# Minibinder mutations against an Actinomadura anti-sigma factor antagonist

Target, the anti-sigma factor antagonist from Actinomadura: MDLWRCGTMSQMQVLERVEGTVTVVTLAGDLALGSAEEVRDRLAGLVRGAVGEGRRDLLLDLAGVDFMDSMGLRVLIHVFRRVQEAGGRMALSAVQPRAGRALDVTGLNASLDIYSTTEEALTALRRPAGR

Starting minibinder: MTPEEYIERAERGLRRILRIFERLDSAPEPERRLTEEEKAEIREFDRLLFYVADNFPPSADEELRRRFRRIIERL

Folding the sequences together gives this model.
């Protein structure tokens, strides 16, 4: 059976690529109750795989994320912790207005490294930590 | 319901969903799934959160953010 055609599963896409020492993950769809736990598990696995290959830094490109709720915030917090435990840095890019509401209301946008574009985030991650 | 009462309900809601998140993080498989009751609690919290954000004056919104940040920072 083709699961993407059955039930109430979210149509969330998770695409990985490598940019130097940074793992870049592009997310598309709603990062919310219907999709969040699968995305969390997928991102945690990608972080573990990257660490095994000597990469610690993670960039989440949120250009395709149109909506995010408290479960989406859980994903960001969980993955942030996994990256920190590996000694890396996490950045977000291209947060859309509606998806950003959850970050604004909770104040998490003050605690996360958020950039307007993926290029700006990559530039920041290329700098040595503490500089 | 007054803005202050909504803020207090939203704060309690946040504490409840954070306990759900803790359960999920510490639960062995196959118990690492949300129950239908837990999903309902999360949906209700999100409804309250965005209702307050959309309908309350800036000062009430600011107070909500302050309370939430205090709770979230302890994670």
């Amino acid at each position: 059976m083709d699961l993407w055609r059955c039930g109430t599963m979210s149509q969330m896409q998770v695409l990985e690529r490598v940019e130097g020492t940074v793992t870049v993950v592009t997310l598309a769809g709603d990062l919310a109750l219907g999709s969040a736990e699968e995305v969390r598990d997928r991102l945690a696995g990608l972080v573990r795989g990257a660490v095994g290959e000597g990469r610690r830094d993670l960039l989440l490109d949120l250009a395709g994320v149109d909506f995010m709720d408290s479960m989406g915030l859980r994903v960001l917090i969980h993955v942030f912790r996994r990256v920190q435990e590996a000694g890396g840095r996490m950045a977000l890019s291209a947060v859309q207005p509606r998806a950003g509401r959850a970050l604004d209301v909770t104040g998490l946008n003050a605690s996360l490294d958020i950039y307007s574009t993926t290029e700006e985030a990559l530039t920041a991650l290329r700098r040595p930590a503490g500089r | 319901m007054t803005p202050e009462e909504y803020i207090e309900r939203a704060e309690r809601g946040l504490r409840r969903i954070l306990r759900i998140f803790e359960r999920l993080d510490s639960a062995p498989e196959p118990e690492r799934r949300l129950t239908e009751e837990e999903k309902a609690e999360i949906r209700e919290f999100d409804r309250l959160l965005f209702y307050v954000a959309d309908n309350f004056p800036p000062s009430a919104d600011e107070e909500l953010r302050r309370r939430f940040r205090r709770i979230i920072e302890r994670l």

Every structure and binding outcome here is computed from a model, not measured.

## The binder's second and third helices

Problem: In short, what is the expected effect of D46S, R65F and I72R together on the starting binder?

Solution: They are expected to diminish binding greatly, so the start remains the working design, the best so far. Binder Asp46 hydrogen-bonds to target Ser70, Arg65 to the backbone of target Asp104, and Ile72 rests against target Thr106 and Leu108. The variant has no reliable placement, and the blame cannot be divided.

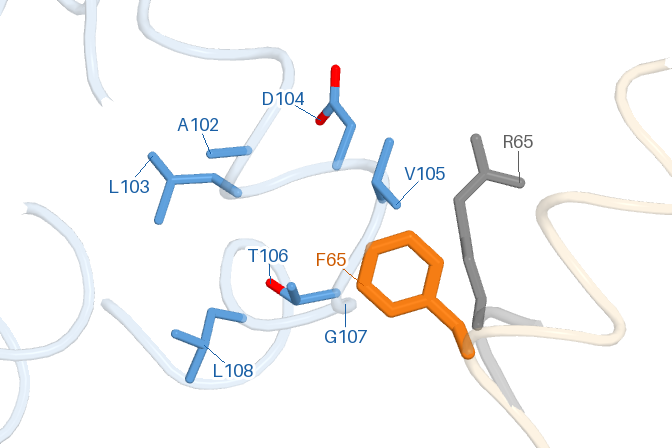
R65F near target Asp104 and Val105, overlaid on the earlier pose, with the old side chain gray, the new orange and target residues blue. These views use one predicted model apiece and draw its polar contacts as dashes; the text counts only contacts that most of the models share.

Problem: Evaluate the effect of R43W on affinity.

Solution: Predicted affinity decreases, and Arg43 stays. This binder arginine lies against target Leu33, whereas tryptophan finds no lasting contact. A flexible chain may reach the leucine more easily than a rigid ring.

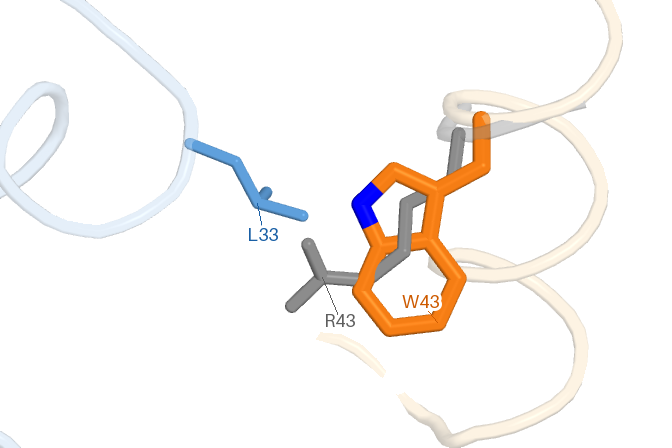
R43W beside target Leu33.

Problem: Relative to the working design, is the I42M variant a tighter or looser binder?

Solution: Looser, by prediction, so Ile42 stays. The binder's branched isoleucine touches both Leu33 and Met71 of the target, while methionine keeps only Met71. Shape seems to matter here as well as hydrophobicity.

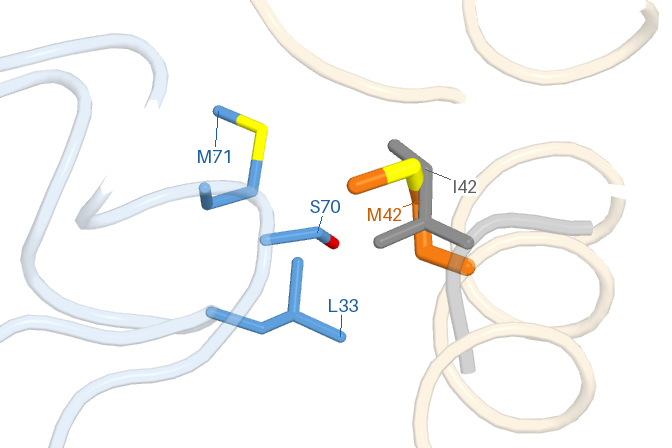
I42M with target Leu33, Ser70 and Met71.

Problem: Would the binder bind better or worse after K39R, F50D and D54E?

Solution: Much worse, the model suggests, and all three are dropped. Binder Lys39 leans on target Leu33, Phe50 on target Phe67, Asp69, Arg101 and Ala102, and Asp54 forms a salt bridge with Arg101. The variant cannot be docked with confidence. Swapping a ring for an acid beside target Asp69 is the harshest change, though it is not isolated.

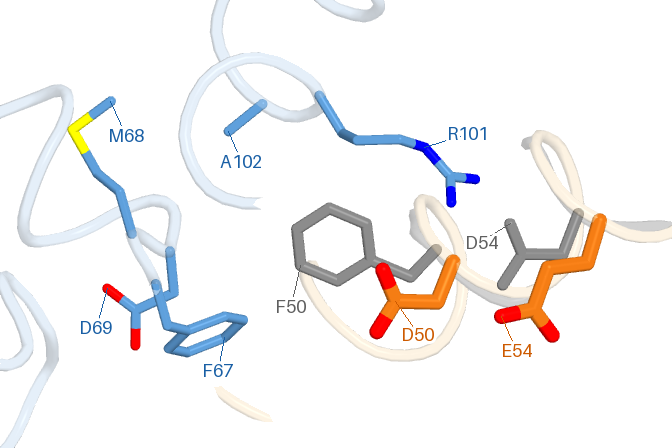
F50D and D54E with target Phe67, Met68, Asp69, Arg101 and Ala102.

Problem: Would the D46A variant outcompete the working design?

Solution: No, it is predicted to lose badly, and Asp46 stays. This second-helix aspartate hydrogen-bonds to both the side chain and backbone of target Ser70. Alanine cannot supply those bonds, and no dependable pose emerges. They apparently outweigh any repulsion from nearby target Asp69.

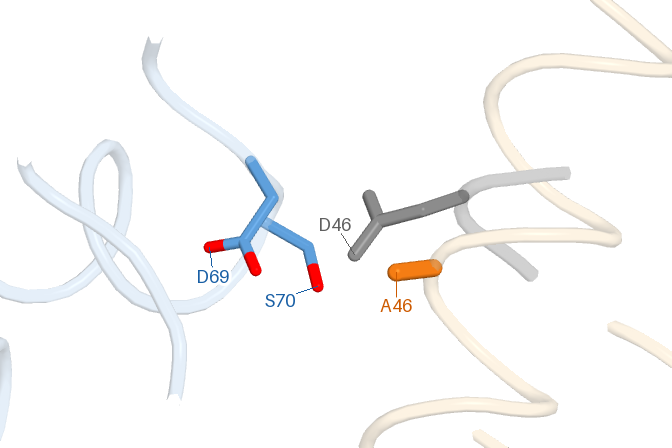
D46A with target Asp69 and Ser70.

## Around target Met71 and Arg74

Problem: Summarise the binding consequence of F21L.

Solution: Reduced binding is predicted, and Phe21 stays. From the binder's first helix, its ring covers target Met71 and Arg74; the smaller leucine reaches only Arg74. Binder Leu75 also loses a backbone hydrogen bond to target Arg81, and new packing elsewhere does not appear to compensate.

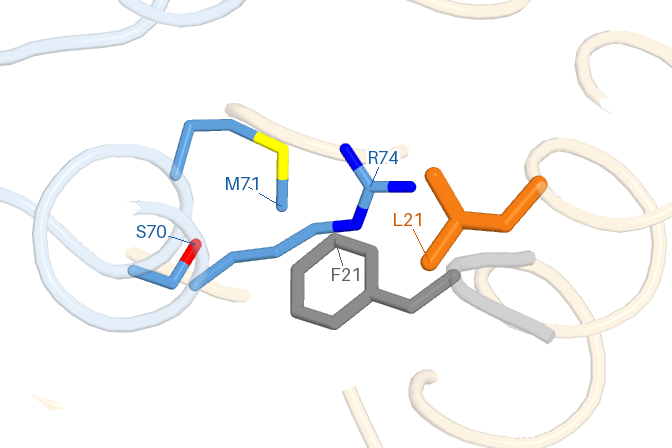
F21L with target Ser70, Met71 and Arg74.

Problem: How are F21N, R32F and I42V together expected to affect binding?

Solution: They are expected to diminish it sharply, and none is kept. Binder Asn21 hydrogen-bonds to target Arg74 but gives up Met71. Phe32 replaces a like-charge encounter with target Arg40 by packing against Arg40 and Glu37, while Val42 retains target Leu33 and Met71. Binder Phe68 also leaves target Thr106. Losing the ring at 21 may contribute, as with F21L.

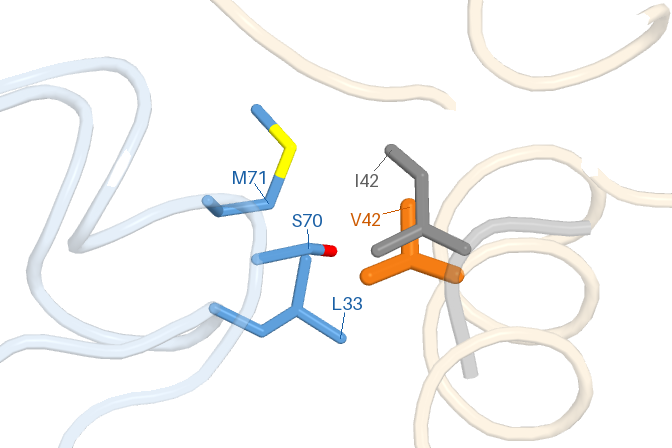
I42V with target Leu33, Ser70 and Met71.

## Beside target Val105 and Thr106

Problem: Evaluate what L64I does to affinity.

Solution: It has no discernible effect on predicted affinity, and the working design keeps Leu64. This third-helix leucine only grazes target Val105, and isoleucine makes no persistent contact, so there is probably little to lose.

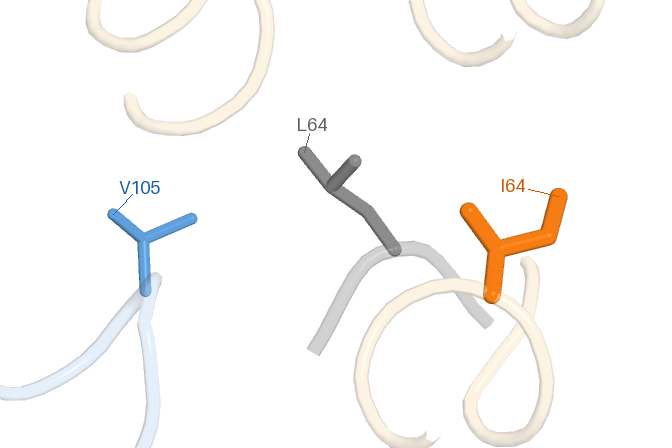
L64I near target Val105.

Problem: Is the F68S variant tighter or looser than the working design?

Solution: It is modelled as looser and is set aside. Binder Phe68 sits against target Thr106, which the short, polar serine scarcely reaches. The ring probably fills space between the third helix and the target.

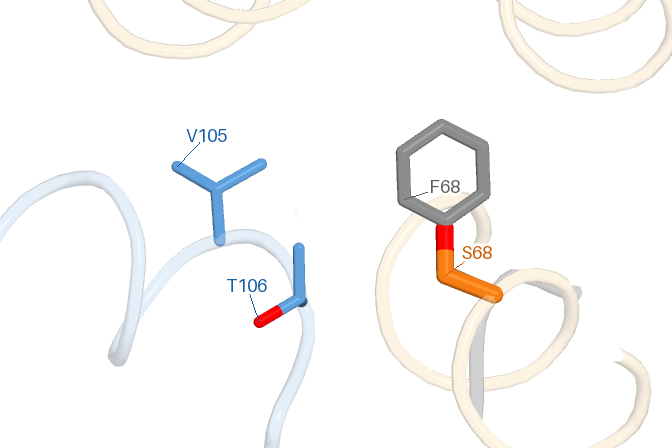
F68S with target Val105 and Thr106.

## The binder's first helix and adjoining loop

Problem: Would binding be better or worse after F21Y?

Solution: Worse, going by the prediction, so Phe21 remains. Tyrosine at this binder position meets the same target residues, Met71 and Arg74, so the contacts do not explain the drop. Its hydroxyl may be awkward to accommodate.

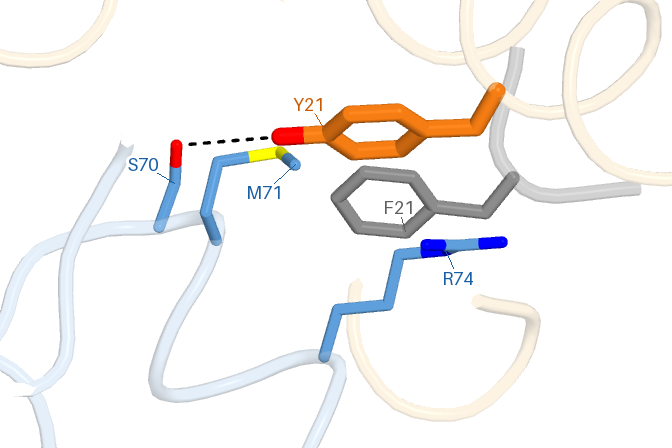
F21Y with target Ser70, Met71 and Arg74.

Problem: Would the L24R variant outcompete the working design?

Solution: Yes, it is predicted to, and it becomes the working design. Binder Leu24 only brushes target Glu37 and Arg74. Arginine forms a salt bridge with Glu37, though it also approaches the positive target Arg40 and Arg74, and binder Asp25 loses its bridges to both. Binder Leu75 gains packing on Arg74 and a backbone hydrogen bond to target His78. The new charge pair and these gains plausibly outweigh the costs.

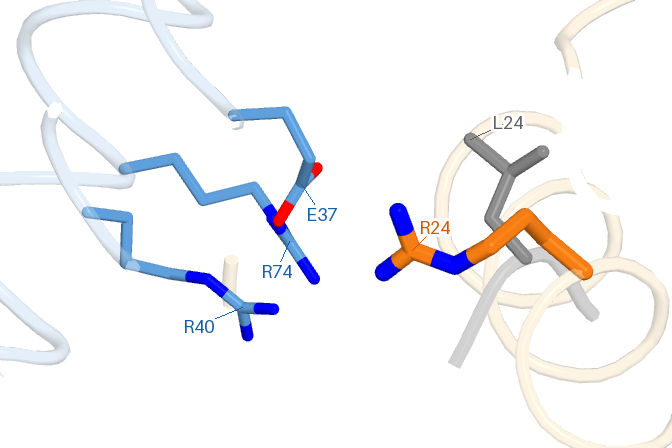
L24R with target Glu37, Arg40 and Arg74, the old binder overlaid on the new pose.

Problem: Summarise what L34F means for binding.

Solution: Predicted binding is reduced, and Leu34 stays. This binder loop residue hardly meets target Leu33, whereas phenylalanine packs against Leu33, Glu37 and Met71. Binder Arg24 and Asp25 also gain salt bridges. The contacts therefore do not account for the result; a larger interface need not be a better one.

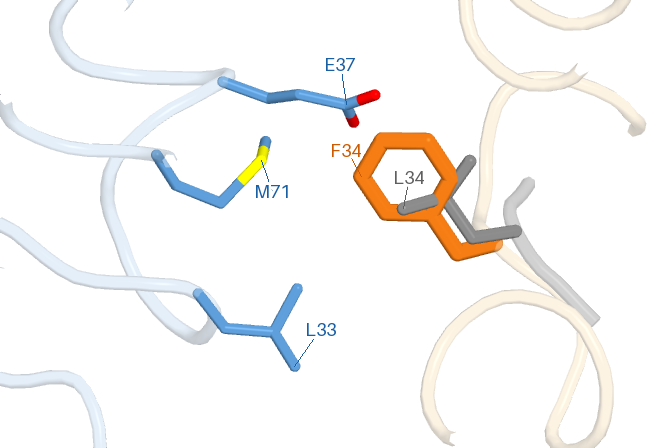
L34F with target Leu33, Glu37 and Met71.

Problem: What is the expected effect of combining R12E, G13S and R15E?

Solution: They are expected to enhance binding, and all three enter the working design. None of these binder positions holds a target contact before or after, but the pose shifts. Binder Phe21 gains target Glu37, Arg24 pairs with target Asp41, and Asp25 pairs again with target Arg40, while Leu49 leaves target Val105. The effect seems indirect, perhaps through overall charge or helix stability, and no single mutation can be credited.

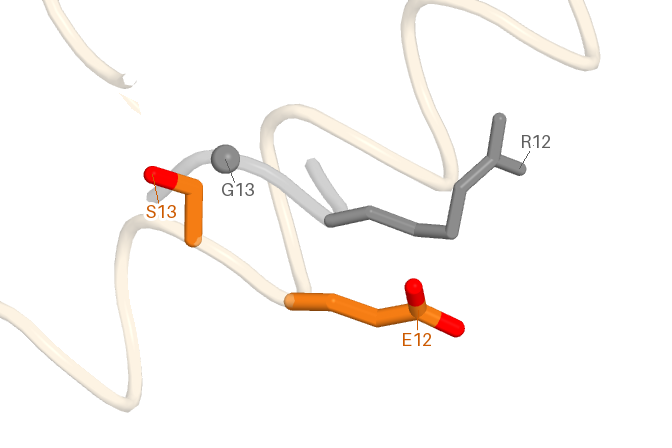
R12E and G13S, with no target residue close enough to be drawn.

## The binder's second helix and its surroundings

Problem: Evaluate the effect of D54R on affinity for the target.

Solution: Predicted affinity increases, and Arg54 joins the working design. By now binder Asp54 has lost its original bridge to target Arg101 and merely skims Val105. Arginine has no stable partner on the target either, so the contacts leave this gain unexplained.

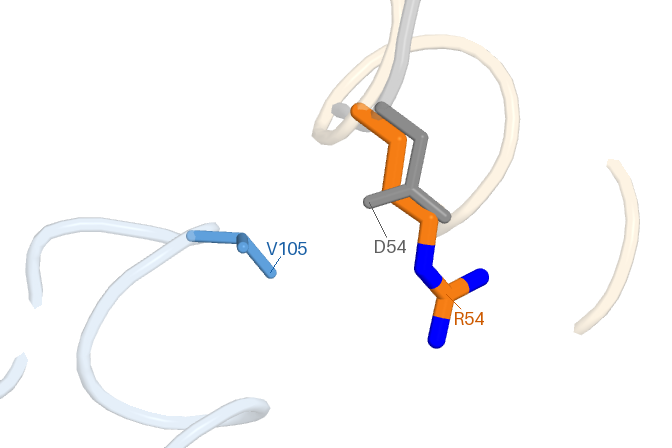
D54R near target Val105.

Problem: Compared with the working design, does the F50V variant bind more tightly or more loosely?

Solution: More loosely in the model, so Phe50 stays. In the current pose this binder ring nestles among target Asp69, Ser70, Leu73, Ala102, Val105 and Thr106. Valine holds none of them. It is hydrophobic too, but seems too short to reach into this patch.

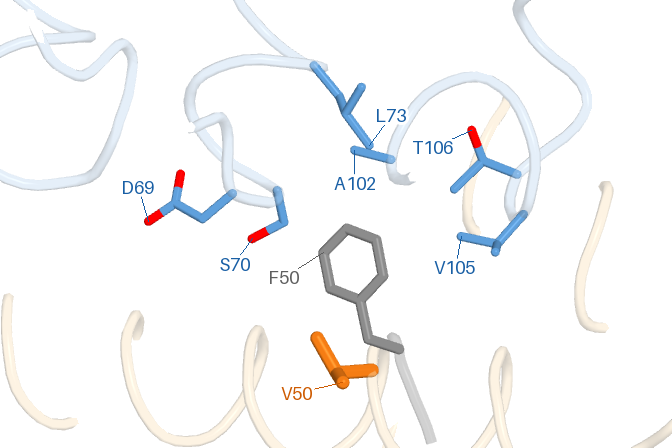
F50V with target Asp69, Ser70, Leu73, Ala102, Val105 and Thr106.

Problem: Would the binder do better or worse with I17M, L34Y and A53I?

Solution: Worse, as computed, and none is carried forward. Binder position 17 loses its faint touch on target Met71. Tyr34 adds target Leu33 and Met71, plus a hydrogen bond to Glu37, which the leucine only packed against. Ile53 adds target Ala102 to alanine's contact with Val105. However, binder Phe21 loses Glu37, and Arg32 loses a bridge to target Asp41. A ring at 34 again accompanies a drop, but its share is unknown.

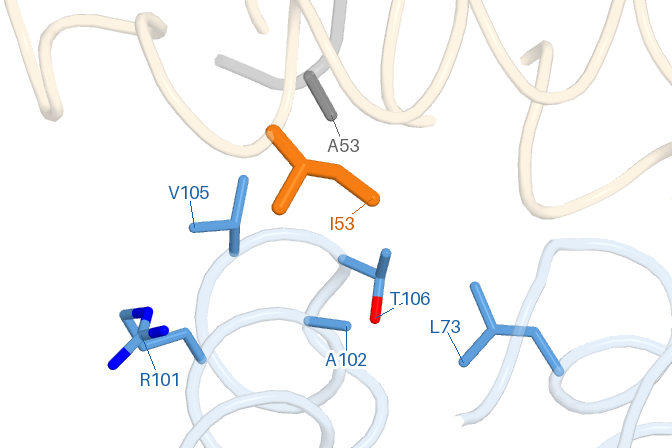
A53I with target Leu73, Arg101, Ala102, Val105 and Thr106.

## The binder's C-terminus

Problem: Would the L75T variant outcompete the working design?

Solution: No, it is expected to lose by a wide margin, and Leu75 stays. This binder residue lies against target Arg74 and Ile77, with backbone hydrogen bonds to Arg74 and His78. With threonine, the model finds no trustworthy pose. Since threonine has the same backbone, the larger, nonpolar side chain is probably what holds the terminus in place.

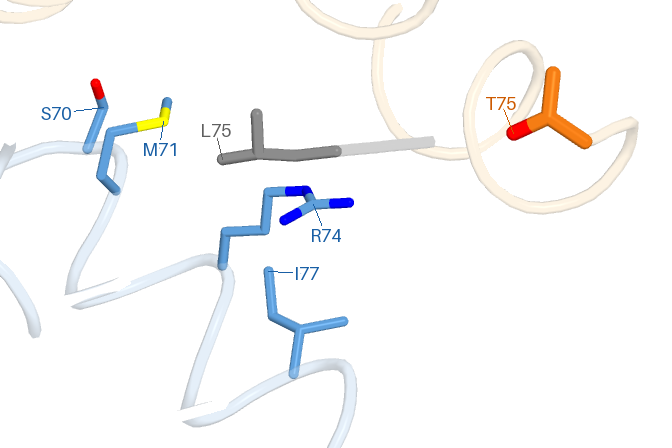
L75T with target Ser70, Met71, Arg74 and Ile77, the variant overlaid on the earlier pose.

Problem: Summarise the combined binding consequence of L49G, I72F and L75M.

Solution: Greatly reduced binding is predicted, and the working design stands. Binder Gly49 loses leucine's slight contact with target Ser70 and may loosen the second helix. Phe72 keeps target Thr106 but not Leu108. Met75 moves to Ser70, abandoning target Arg74, His78 and Ile77, and binder Arg24 loses its bridge to target Asp41. Any of the three mutations could contribute.

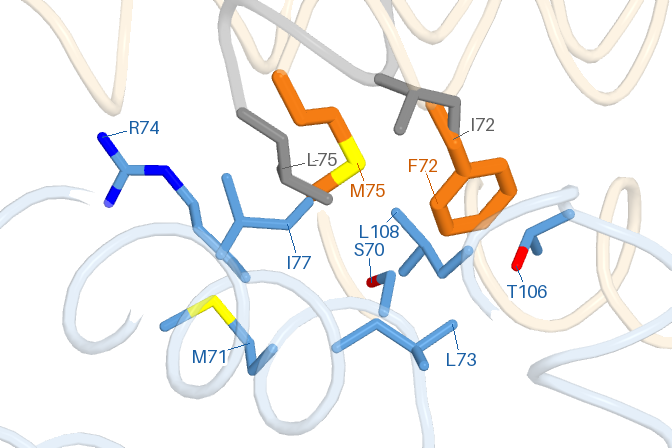
L75M and I72F with target Ser70, Met71, Leu73, Arg74, Ile77, Thr106 and Leu108.

## The whole interface

The best design carries R12E, G13S, R15E, L24R and D54R. It is predicted to bind far better than the start, with a confidently modelled interface.

Its sequence: MTPEEYIERAEESLERILRIFERRDSAPEPERRLTEEEKAEIREFDRLLFYVARNFPPSADEELRRRFRRIIERL

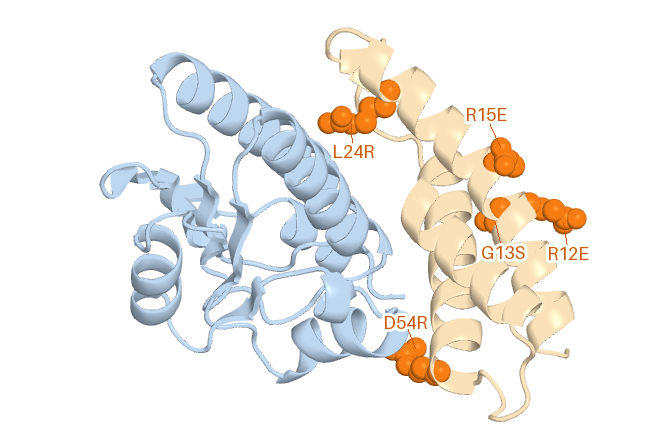
The whole final complex, with the target pale blue, the binder pale orange and side chains that differ from the start as orange spheres.

The predictions favor a binder with an aspartate at 46 to hydrogen-bond to target Ser70 and a leucine at 75 against target Arg74 and Ile77. The single mutations with the largest predicted losses fall at these positions.

Around them, the models prefer well-fitted nonpolar side chains: binder Phe21 over target Met71 and Arg74, Ile42 between target Leu33 and Met71, Phe50 in the patch around target Leu73 and Val105, and Phe68 on target Thr106. Binder Ile72 covers target Thr106 and Leu108, though it is never changed alone. Long, charged side chains are favored at 43, beside target Leu33, and at 24, where arginine can reach target Glu37 or Asp41. The mutations at 12, 13 and 15 as a group, and Arg54, are favored without steady target contacts.

The predictions argue against shrinking the three phenylalanines, removing the Asp46 carboxylate, or putting a small polar residue at 75. They also disfavor a hydroxyl on the ring at 21, methionine at 42, and aromatic rings at 34 or 43, even where a ring adds contacts.